User: The target is a type II toxin-antitoxin system RelE/ParE family toxin from Gammaproteobacteria.

Target sequence: MFNIIIHNQAKEELLELSDELKGKMANLIDKLEVRGQLRMPDSKALGNGLFELRCIERNNIARTIFVYQKGSVIFLLHAFVKKTEKTPSSSLKIARERLKEMIEND

Starting minibinder: NEEEEERLTEEGLEAIKTVLENGNFDPNVIKLFIEDYGISRSDVLRFLRKNAKKIYRRFVKESKSSDLLKEFREFLREVLESDEDAEKVIAIVQ

Co-folded model of the target and the binder:
């Protein structure tokens, strides 16, 4: 079992998801907390320390970028919806900036 | 089947690589991926030996200990569950 810590802005982003995507993403986060990892297609290693959770409704792909931290901790950094399969570089940049903020403010 | 086992091994090792790149040396996280993906002991050892210097360089950056080799050895022993195999990796970074 892992301890899930959500960046404040990522928390707001998750709350803004549609009801169906919010429910699907909440279920994935619960599974991640209990199991510690999920296989593709529910989770994907992005490289450079980042992972993402993925769920789909019609043509919309909801994603939550996360990282493993010491002590069985997981930081959820950035949640967003895009129609394309590829994770945008702007989203990766946001996630990295938020990771630095969470680490430096500890 | 053998082809699926190789694919799962590659996926699991990529996940392990990603965790270590983030500077996370929690052996419980690494062992989670080894167990859930069914990665063989020999594949784990081969991965760690191939990447030993890069991993140790990152470990040194993340550690505040005065006995870096002792702590790295303990990490390897936990992950590999073998003193002999841990020493095979240590030999590369000494």
């Amino acid at each position: 079992m892992f301890n899930i810590i959500i960046h404040n802005q990522a928390k707001e982003e998750l709350l803004e998801l549609s009801d169906e995507l919010k429910g699907k993403m909440a279920n994935l986060i619960d599974k991640l907390e209990v199991r510690g990892q999920l296989r593709m297609p529910d989770s994907k290693a992005l490289g450079n320390g980042l992972f993402e959770l993925r769920c789909i409704e019609r043509n919309n792909i909801a994603r939550t970028i996360f990282v493993y931290q010491k002590g069985s901790v997981i930081f959820l950094l950035h949640a967003f919806v895009k129609k394309t399969e590829k994770t945008p570089s702007s989203s990766l940049k946001i996630a990295r900036e938020r990771l630095k903020e969470m680490i430096e403010n500890d | 089947n053998e082809e699926e086992e190789e694919r799962l091994t590659e996926e699991g090792l990529e996940a392990i690589k990603t965790v270590l790149e983030n500077g996370n040396f929690d052996p419980n996280v690494i062992k989670l991926f080894i167990e859930d993906y069914g990665i063989s002991r020999s594949d784990v050892l081969r991965f760690l030996r191939k990447n030993a210097k890069k991993i140790y360089r990152r470990f040194v950056k993340e550690s505040k200990s005065s006995d870096l080799l002792k702590e790295f050895r303990e990490f390897l022993r936990e992950v590999l569950e073998s003193d002999e195999d841990a020493e095979k990796v240590i030999a590369i970074v000494q």

Reply: Every structure and effect described here comes from a computed prediction, not a measurement.

User: What happens in the first step, E to W at position 21 of the binder?

Reply: It gives a predicted loss. In the binder's first helix, E21 hydrogen-bonds to the backbone of target N48. Tryptophan may be unable to replace that bond, but the variant cannot be placed reliably, so its contacts are unknown. The starting design stays.

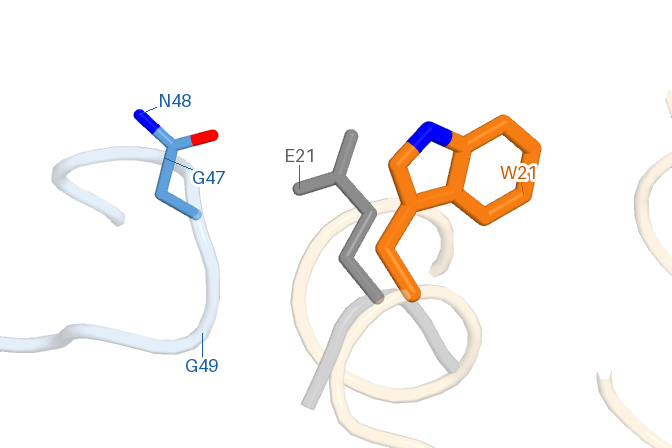
E to W at position 21 near target G47, N48 and G49, with the old side chain gray, the new one orange and target residues blue. Here and below, any dashes link polar atoms that lie close in one sampled model; the description keeps to bonds found in a majority of the models.

User: What about A to F at position 15?

Reply: This variant is predicted to bind worse and is dropped. Binder A15, also in the first helix, rests against target F51. A phenyl ring may crowd a space suited to a methyl group, though no dependable arrangement emerges to show this.

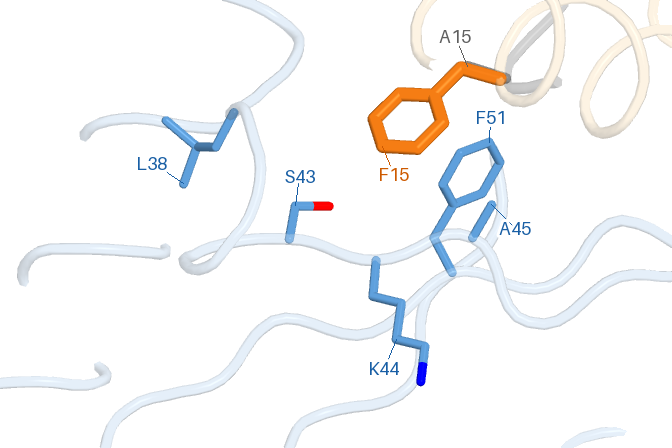
A to F at position 15, with target L38, A45 and F51.

User: And L to Y at position 32?

Reply: The predicted loss is large, so leucine stays. From the binder's second helix, L32 touches target F2, G36 and Q37. Where tyrosine would sit is uncertain, but its rigid ring and polar hydroxyl could be awkward in that space.

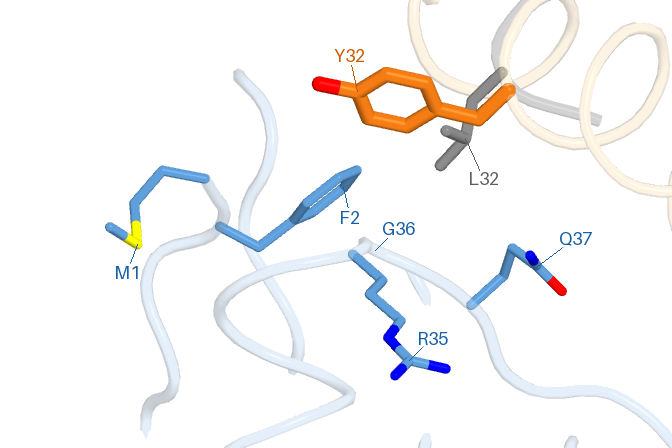
L to Y at position 32, with target F2, G36 and Q37.

User: What if E to T at position 11, E to R at position 21 and N to W at position 24 come together?

Reply: They bring a large predicted loss and are discarded. All three original residues hydrogen-bond to the target backbone: binder E11 at M40, E21 at N48, and the loop residue N24 at Y68 and Q69. Those bonds may be disrupted, but the new complex is unresolved and no single mutation can be blamed.

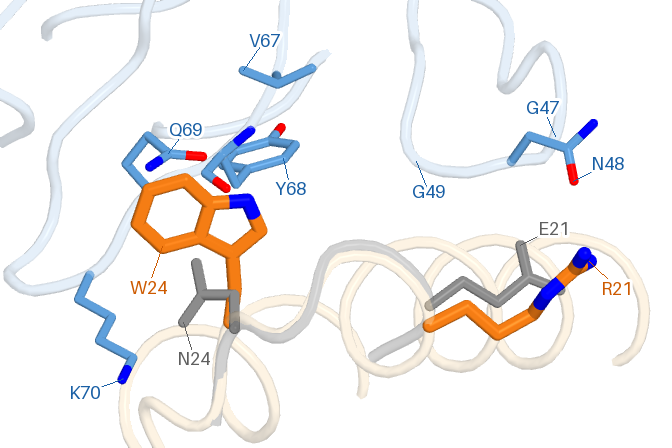
N to W at position 24 and E to R at position 21, laid onto the earlier pose near target N48, Y68 and Q69.

User: How about N to I at position 22, L to F at position 32 and Y to L at position 37?

Reply: That combination is predicted to bind far worse and is not kept. Binder N22 hydrogen-bonds to target Q69 and the Y68 backbone, which an isoleucine side chain cannot do. The step also puts a ring at position 32 and removes binder Y37, which leans on target R39. With no trustworthy placement, these possible costs remain guesses.

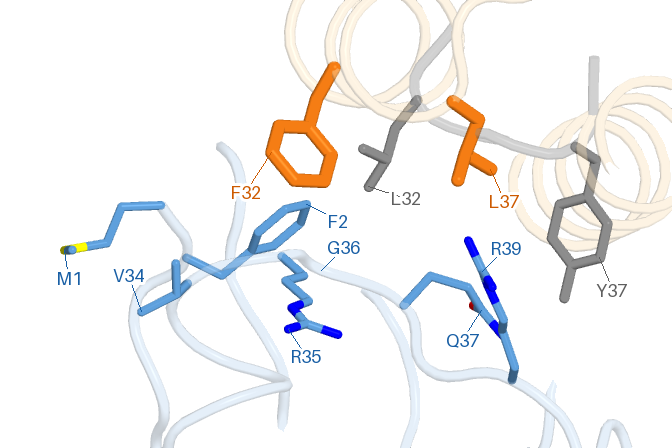
L to F at position 32 and Y to L at position 37, with target F2, Q37 and R39.

User: What does F to L at position 33 do?

Reply: It causes a large predicted loss, so phenylalanine remains. Binder F33 reaches from the second helix to target Q37, F51 and Y68. Leucine is also hydrophobic, yet the binder no longer settles convincingly, suggesting that this aromatic patch needs the ring's size or flat shape.

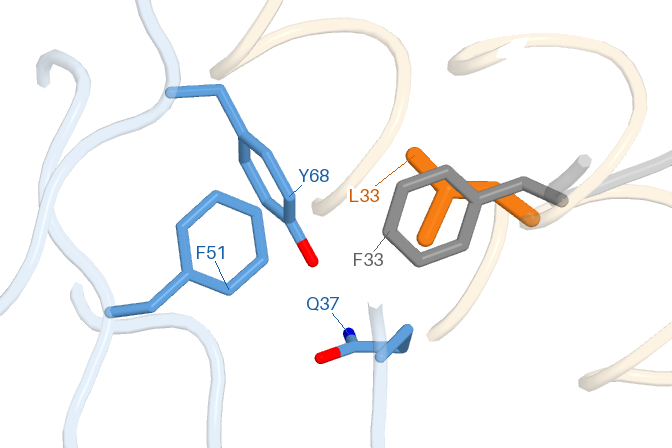
F to L at position 33, with target Q37, F51 and Y68.

User: And V to S at position 19?

Reply: The design is predicted to bind much worse, and valine stays. Binder V19 meets target F51 and Y68 from the first helix. Small, polar serine would probably cover those rings poorly, although its actual contacts cannot be read with confidence.

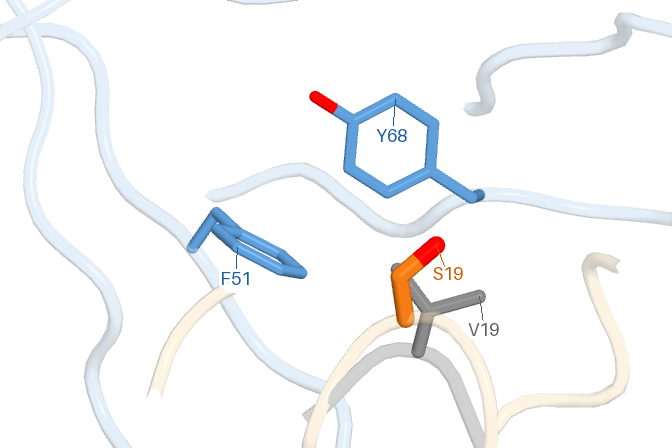
V to S at position 19, with target F51 and Y68.

User: What comes of N to F at position 24, F to L at position 33 and D to L at position 36?

Reply: A predicted loss follows, and none is kept. Binder N24 and D36 hydrogen-bond to the target, the latter to Q37 and R39, and both become nonpolar. Leucine at position 33 is already unfavorable alone. The binding geometry is too uncertain to explain why the trio loses less than that single mutation.

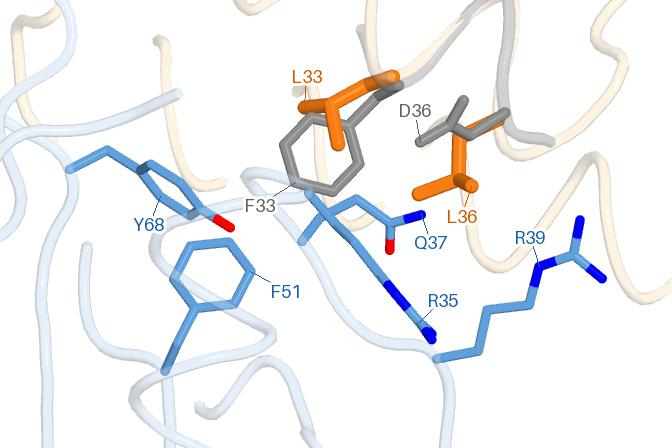
D to L at position 36 and F to L at position 33, laid onto the earlier pose near target Q37, R39, F51 and Y68.

User: What about E to R at position 11, F to M at position 33 and Y to A at position 37?

Reply: This step is a large predicted loss and is set aside. It reverses the binder's charge beside target M40 and removes the rings facing target F51 and R39. Any of these could matter, and there is no reliable complex to help separate them.

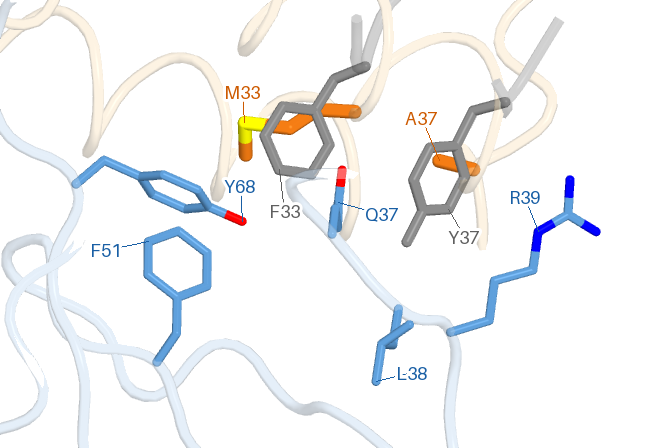
F to M at position 33 and Y to A at position 37, with target Q37, R39, F51 and Y68.

User: And E to Y at position 11 alone?

Reply: It is predicted to bind worse, so glutamate stays. Binder E11 both lies against target M40 and hydrogen-bonds to its backbone. Tyrosine may fail to reproduce that pairing, though its position is not well defined.

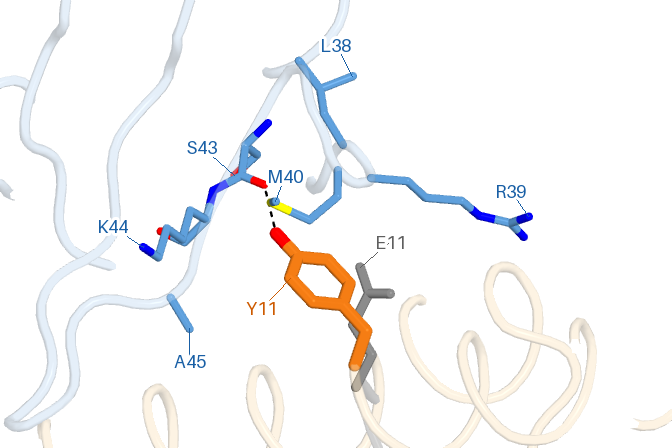
E to Y at position 11, with target R39, M40 and S43.

User: How does T to L at position 18 fare?

Reply: The result is a large predicted loss, leaving the start as the best design so far. Binder T18, in the first helix, fits against target A45, G49 and F51. The variant finds no clear seat, perhaps because leucine is too long for so close an approach to the target backbone.

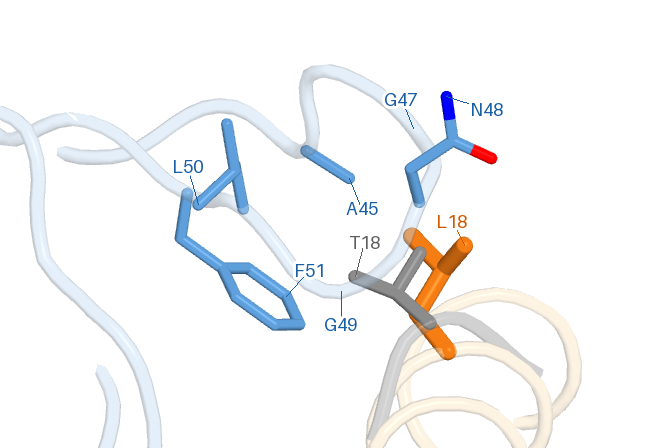
T to L at position 18, with target A45, G49 and F51.

User: What about L to M at position 32?

Reply: This gives a large predicted gain and becomes the best design so far. Binder M32 touches target F2, G36 and Q37, just as leucine does. The new contacts appear elsewhere: binder T18 reaches target G47 and L50, and binder E21 now rests against target N48. Flexible, unbranched methionine may let the whole binder settle more snugly than leucine or a rigid ring allows.

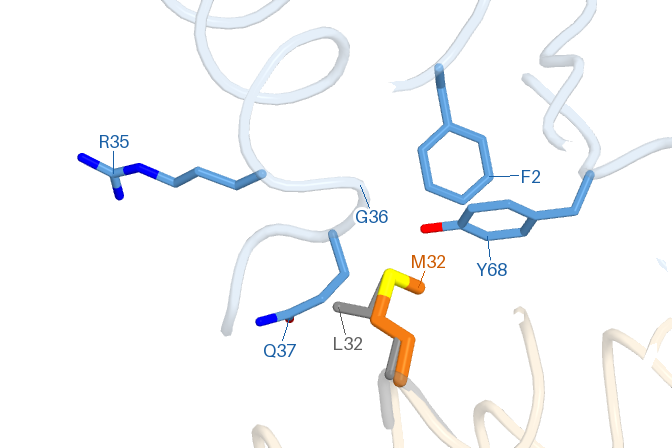
L to M at position 32, with target F2, G36 and Q37.

User: With M32 in place, what does A to I at position 15 do?

Reply: The variant is predicted to bind far worse, so alanine stays against target F51. Its docking is uncertain, but crowding is again plausible. Size alone may not explain it, since isoleucine also branches near the backbone and suits a helix less well than alanine.

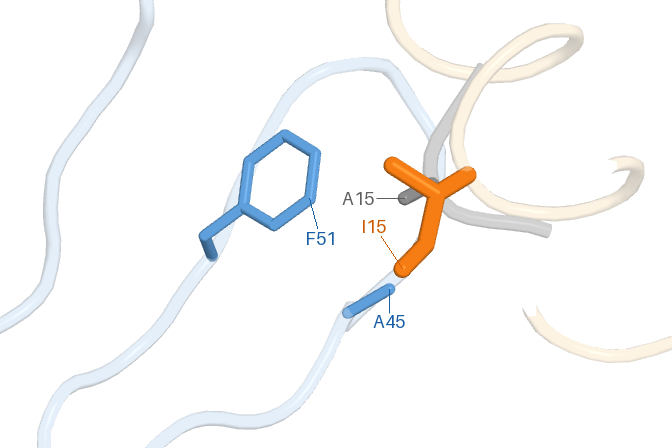
A to I at position 15, with target A45 and F51.

User: And E to D at position 11, T to V at position 18 and N to D at position 22?

Reply: Together they produce a large predicted loss and are dropped. The shorter binder D11 loses target M40 and finds no lasting partner. Binder V18 keeps target G47, G49 and F51 but loses L50. Binder D22 still touches target G49 but gives up the hydrogen bonds to Y68 and Q69, perhaps because aspartate lacks asparagine's donor group.

Elsewhere, binder E21 loses target N48 and binder N24 loses its bond to target Q69, while binder M32 gains target Y68. The thinner hydrogen-bond network is a likely cause, though no mutation is isolated.

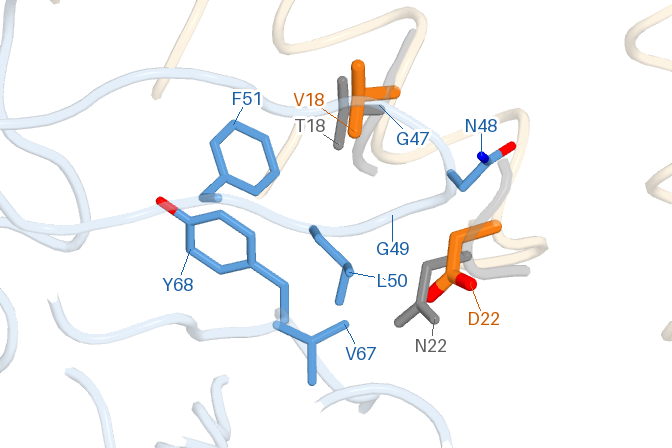
T to V at position 18 and N to D at position 22, with target G49, L50, F51 and Y68.

User: What about N to A at position 24, V to I at position 29 and D to E at position 36?

Reply: This set is predicted to bind far better, and all three join M32 in the best design so far. Binder A24 gives up hydrogen bonds to the backbone of target Y68 and Q69 and simply nestles against both. Binder I29, in the second helix, keeps target F2 and Y68 with a larger side chain. Binder E36 touches target Q37 without the former hydrogen bond and keeps its backbone bond to target R39.

Binder E21 also gains a bond to the target G49 backbone, while binder N22 and D26 reach target V67 and K70, respectively. Binder T18 loses target G47, binder N22 its bond to target Q69, and binder Y37 its contact with target Q37. Better nonpolar coverage around target Y68 may outweigh these losses, but the credit belongs to the set.

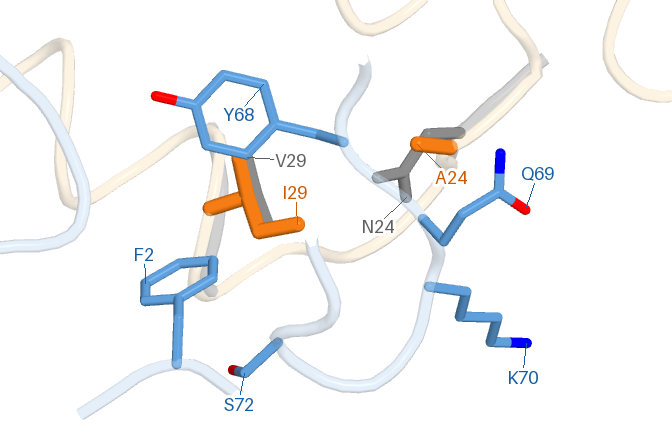
N to A at position 24 and V to I at position 29, with target F2, Y68 and Q69.

User: How does D to Q at position 26 fare on that design?

Reply: It brings a large predicted loss, so aspartate stays. In the binder's loop, both residues touch target K70 and hydrogen-bond to the backbone of G71 and S72, so the contacts do not explain the result. Losing a negative charge beside the target lysine is one possibility.

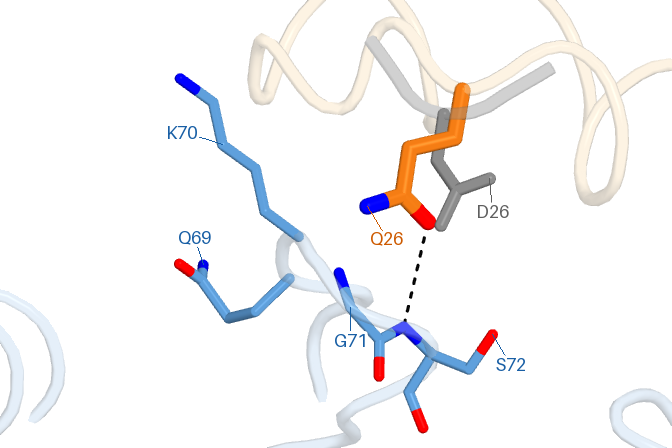
D to Q at position 26, with target K70, G71 and S72.

User: And V to W at position 19, F to Y at position 33 and E to T at position 36?

Reply: That variant is predicted to bind much worse and is discarded. Binder V19 and F33 share target F51 and Y68, so enlarging both may overfill the site, while threonine may fall short of target Q37. The modelled complex is too doubtful to confirm either idea.

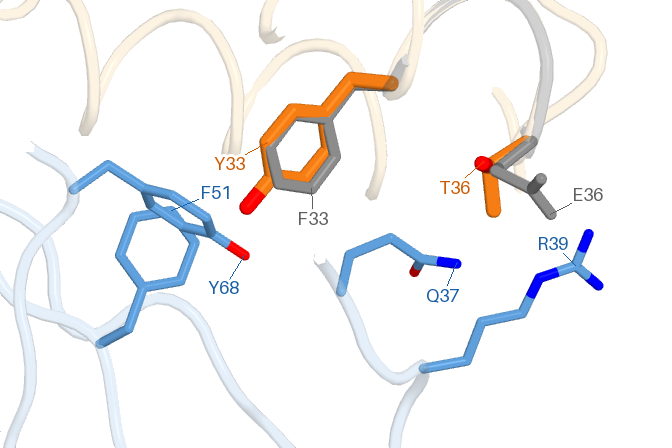
F to Y at position 33 and E to T at position 36, laid onto the earlier pose near target Q37, R39, F51 and Y68.

User: What about A to N at position 15, T to A at position 18 and N to A at position 22?

Reply: The outcome is a predicted loss, and none carries forward. Binder N15 still touches target F51. Binder A18 keeps target F51 but loses G49 and L50, and binder A22 keeps target G49 but loses V67 and the Y68 backbone bond. Binder F33 also parts from target F51, while binder E36 gains a salt bridge with target R39. The trimmed side chains plausibly cost more than that bridge returns.

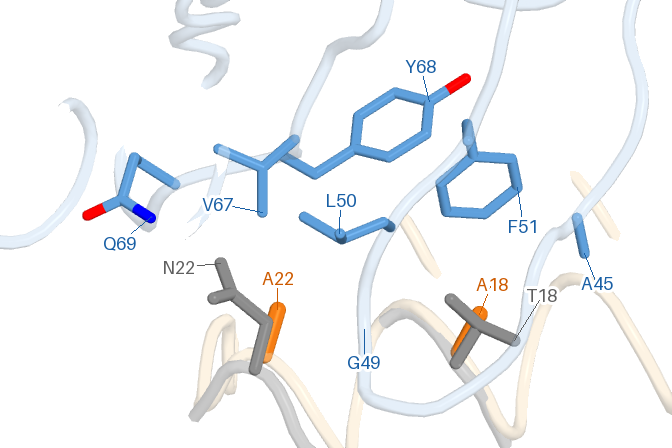
N to A at position 22 and T to A at position 18, with target G49, L50, F51, V67 and Y68.

User: Which design is best overall?

Reply: It combines L to M at position 32, N to A at position 24, V to I at position 29 and D to E at position 36. It is predicted to bind far better than the start, with a confidently modelled interface.

Final sequence: NEEEEERLTEEGLEAIKTVLENGAFDPNIIKMFIEEYGISRSDVLRFLRKNAKKIYRRFVKESKSSDLLKEFREFLREVLESDEDAEKVIAIVQ

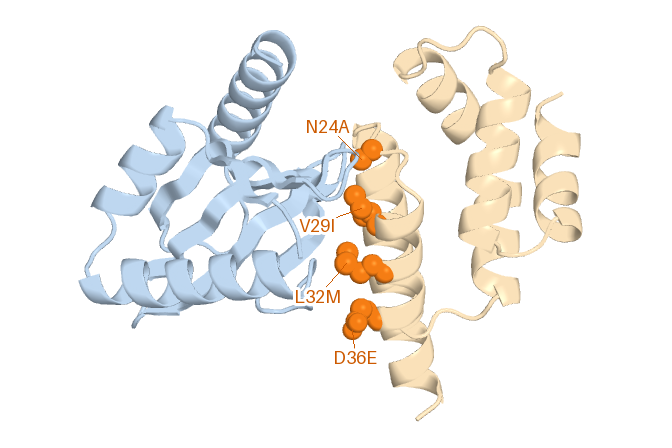
The whole final complex, with the target pale blue, the binder pale orange and side chains that differ from the start as orange spheres.

User: What does this target want from a binder?

Reply: The predictions favor a closely fitted nonpolar surface over target F2, F51 and Y68. On the binder, that means small A15, compact T18 and V19, aromatic F33 and flexible M32, with A24, I29 and E36 favored as a group.

Around that core, they favor polar side chains that bond to the target backbone: binder E11 to M40, E21 to N48 and G49, N22 to Y68, and D26 to G71 and S72. Binder Y37 lies against target R39, though it is never changed alone.

They disfavor bulkier residues at binder positions 15 and 18, serine at 19, leucine at 33, rings at 11, 21 and 32, and glutamine in place of D26, even though its contacts look the same.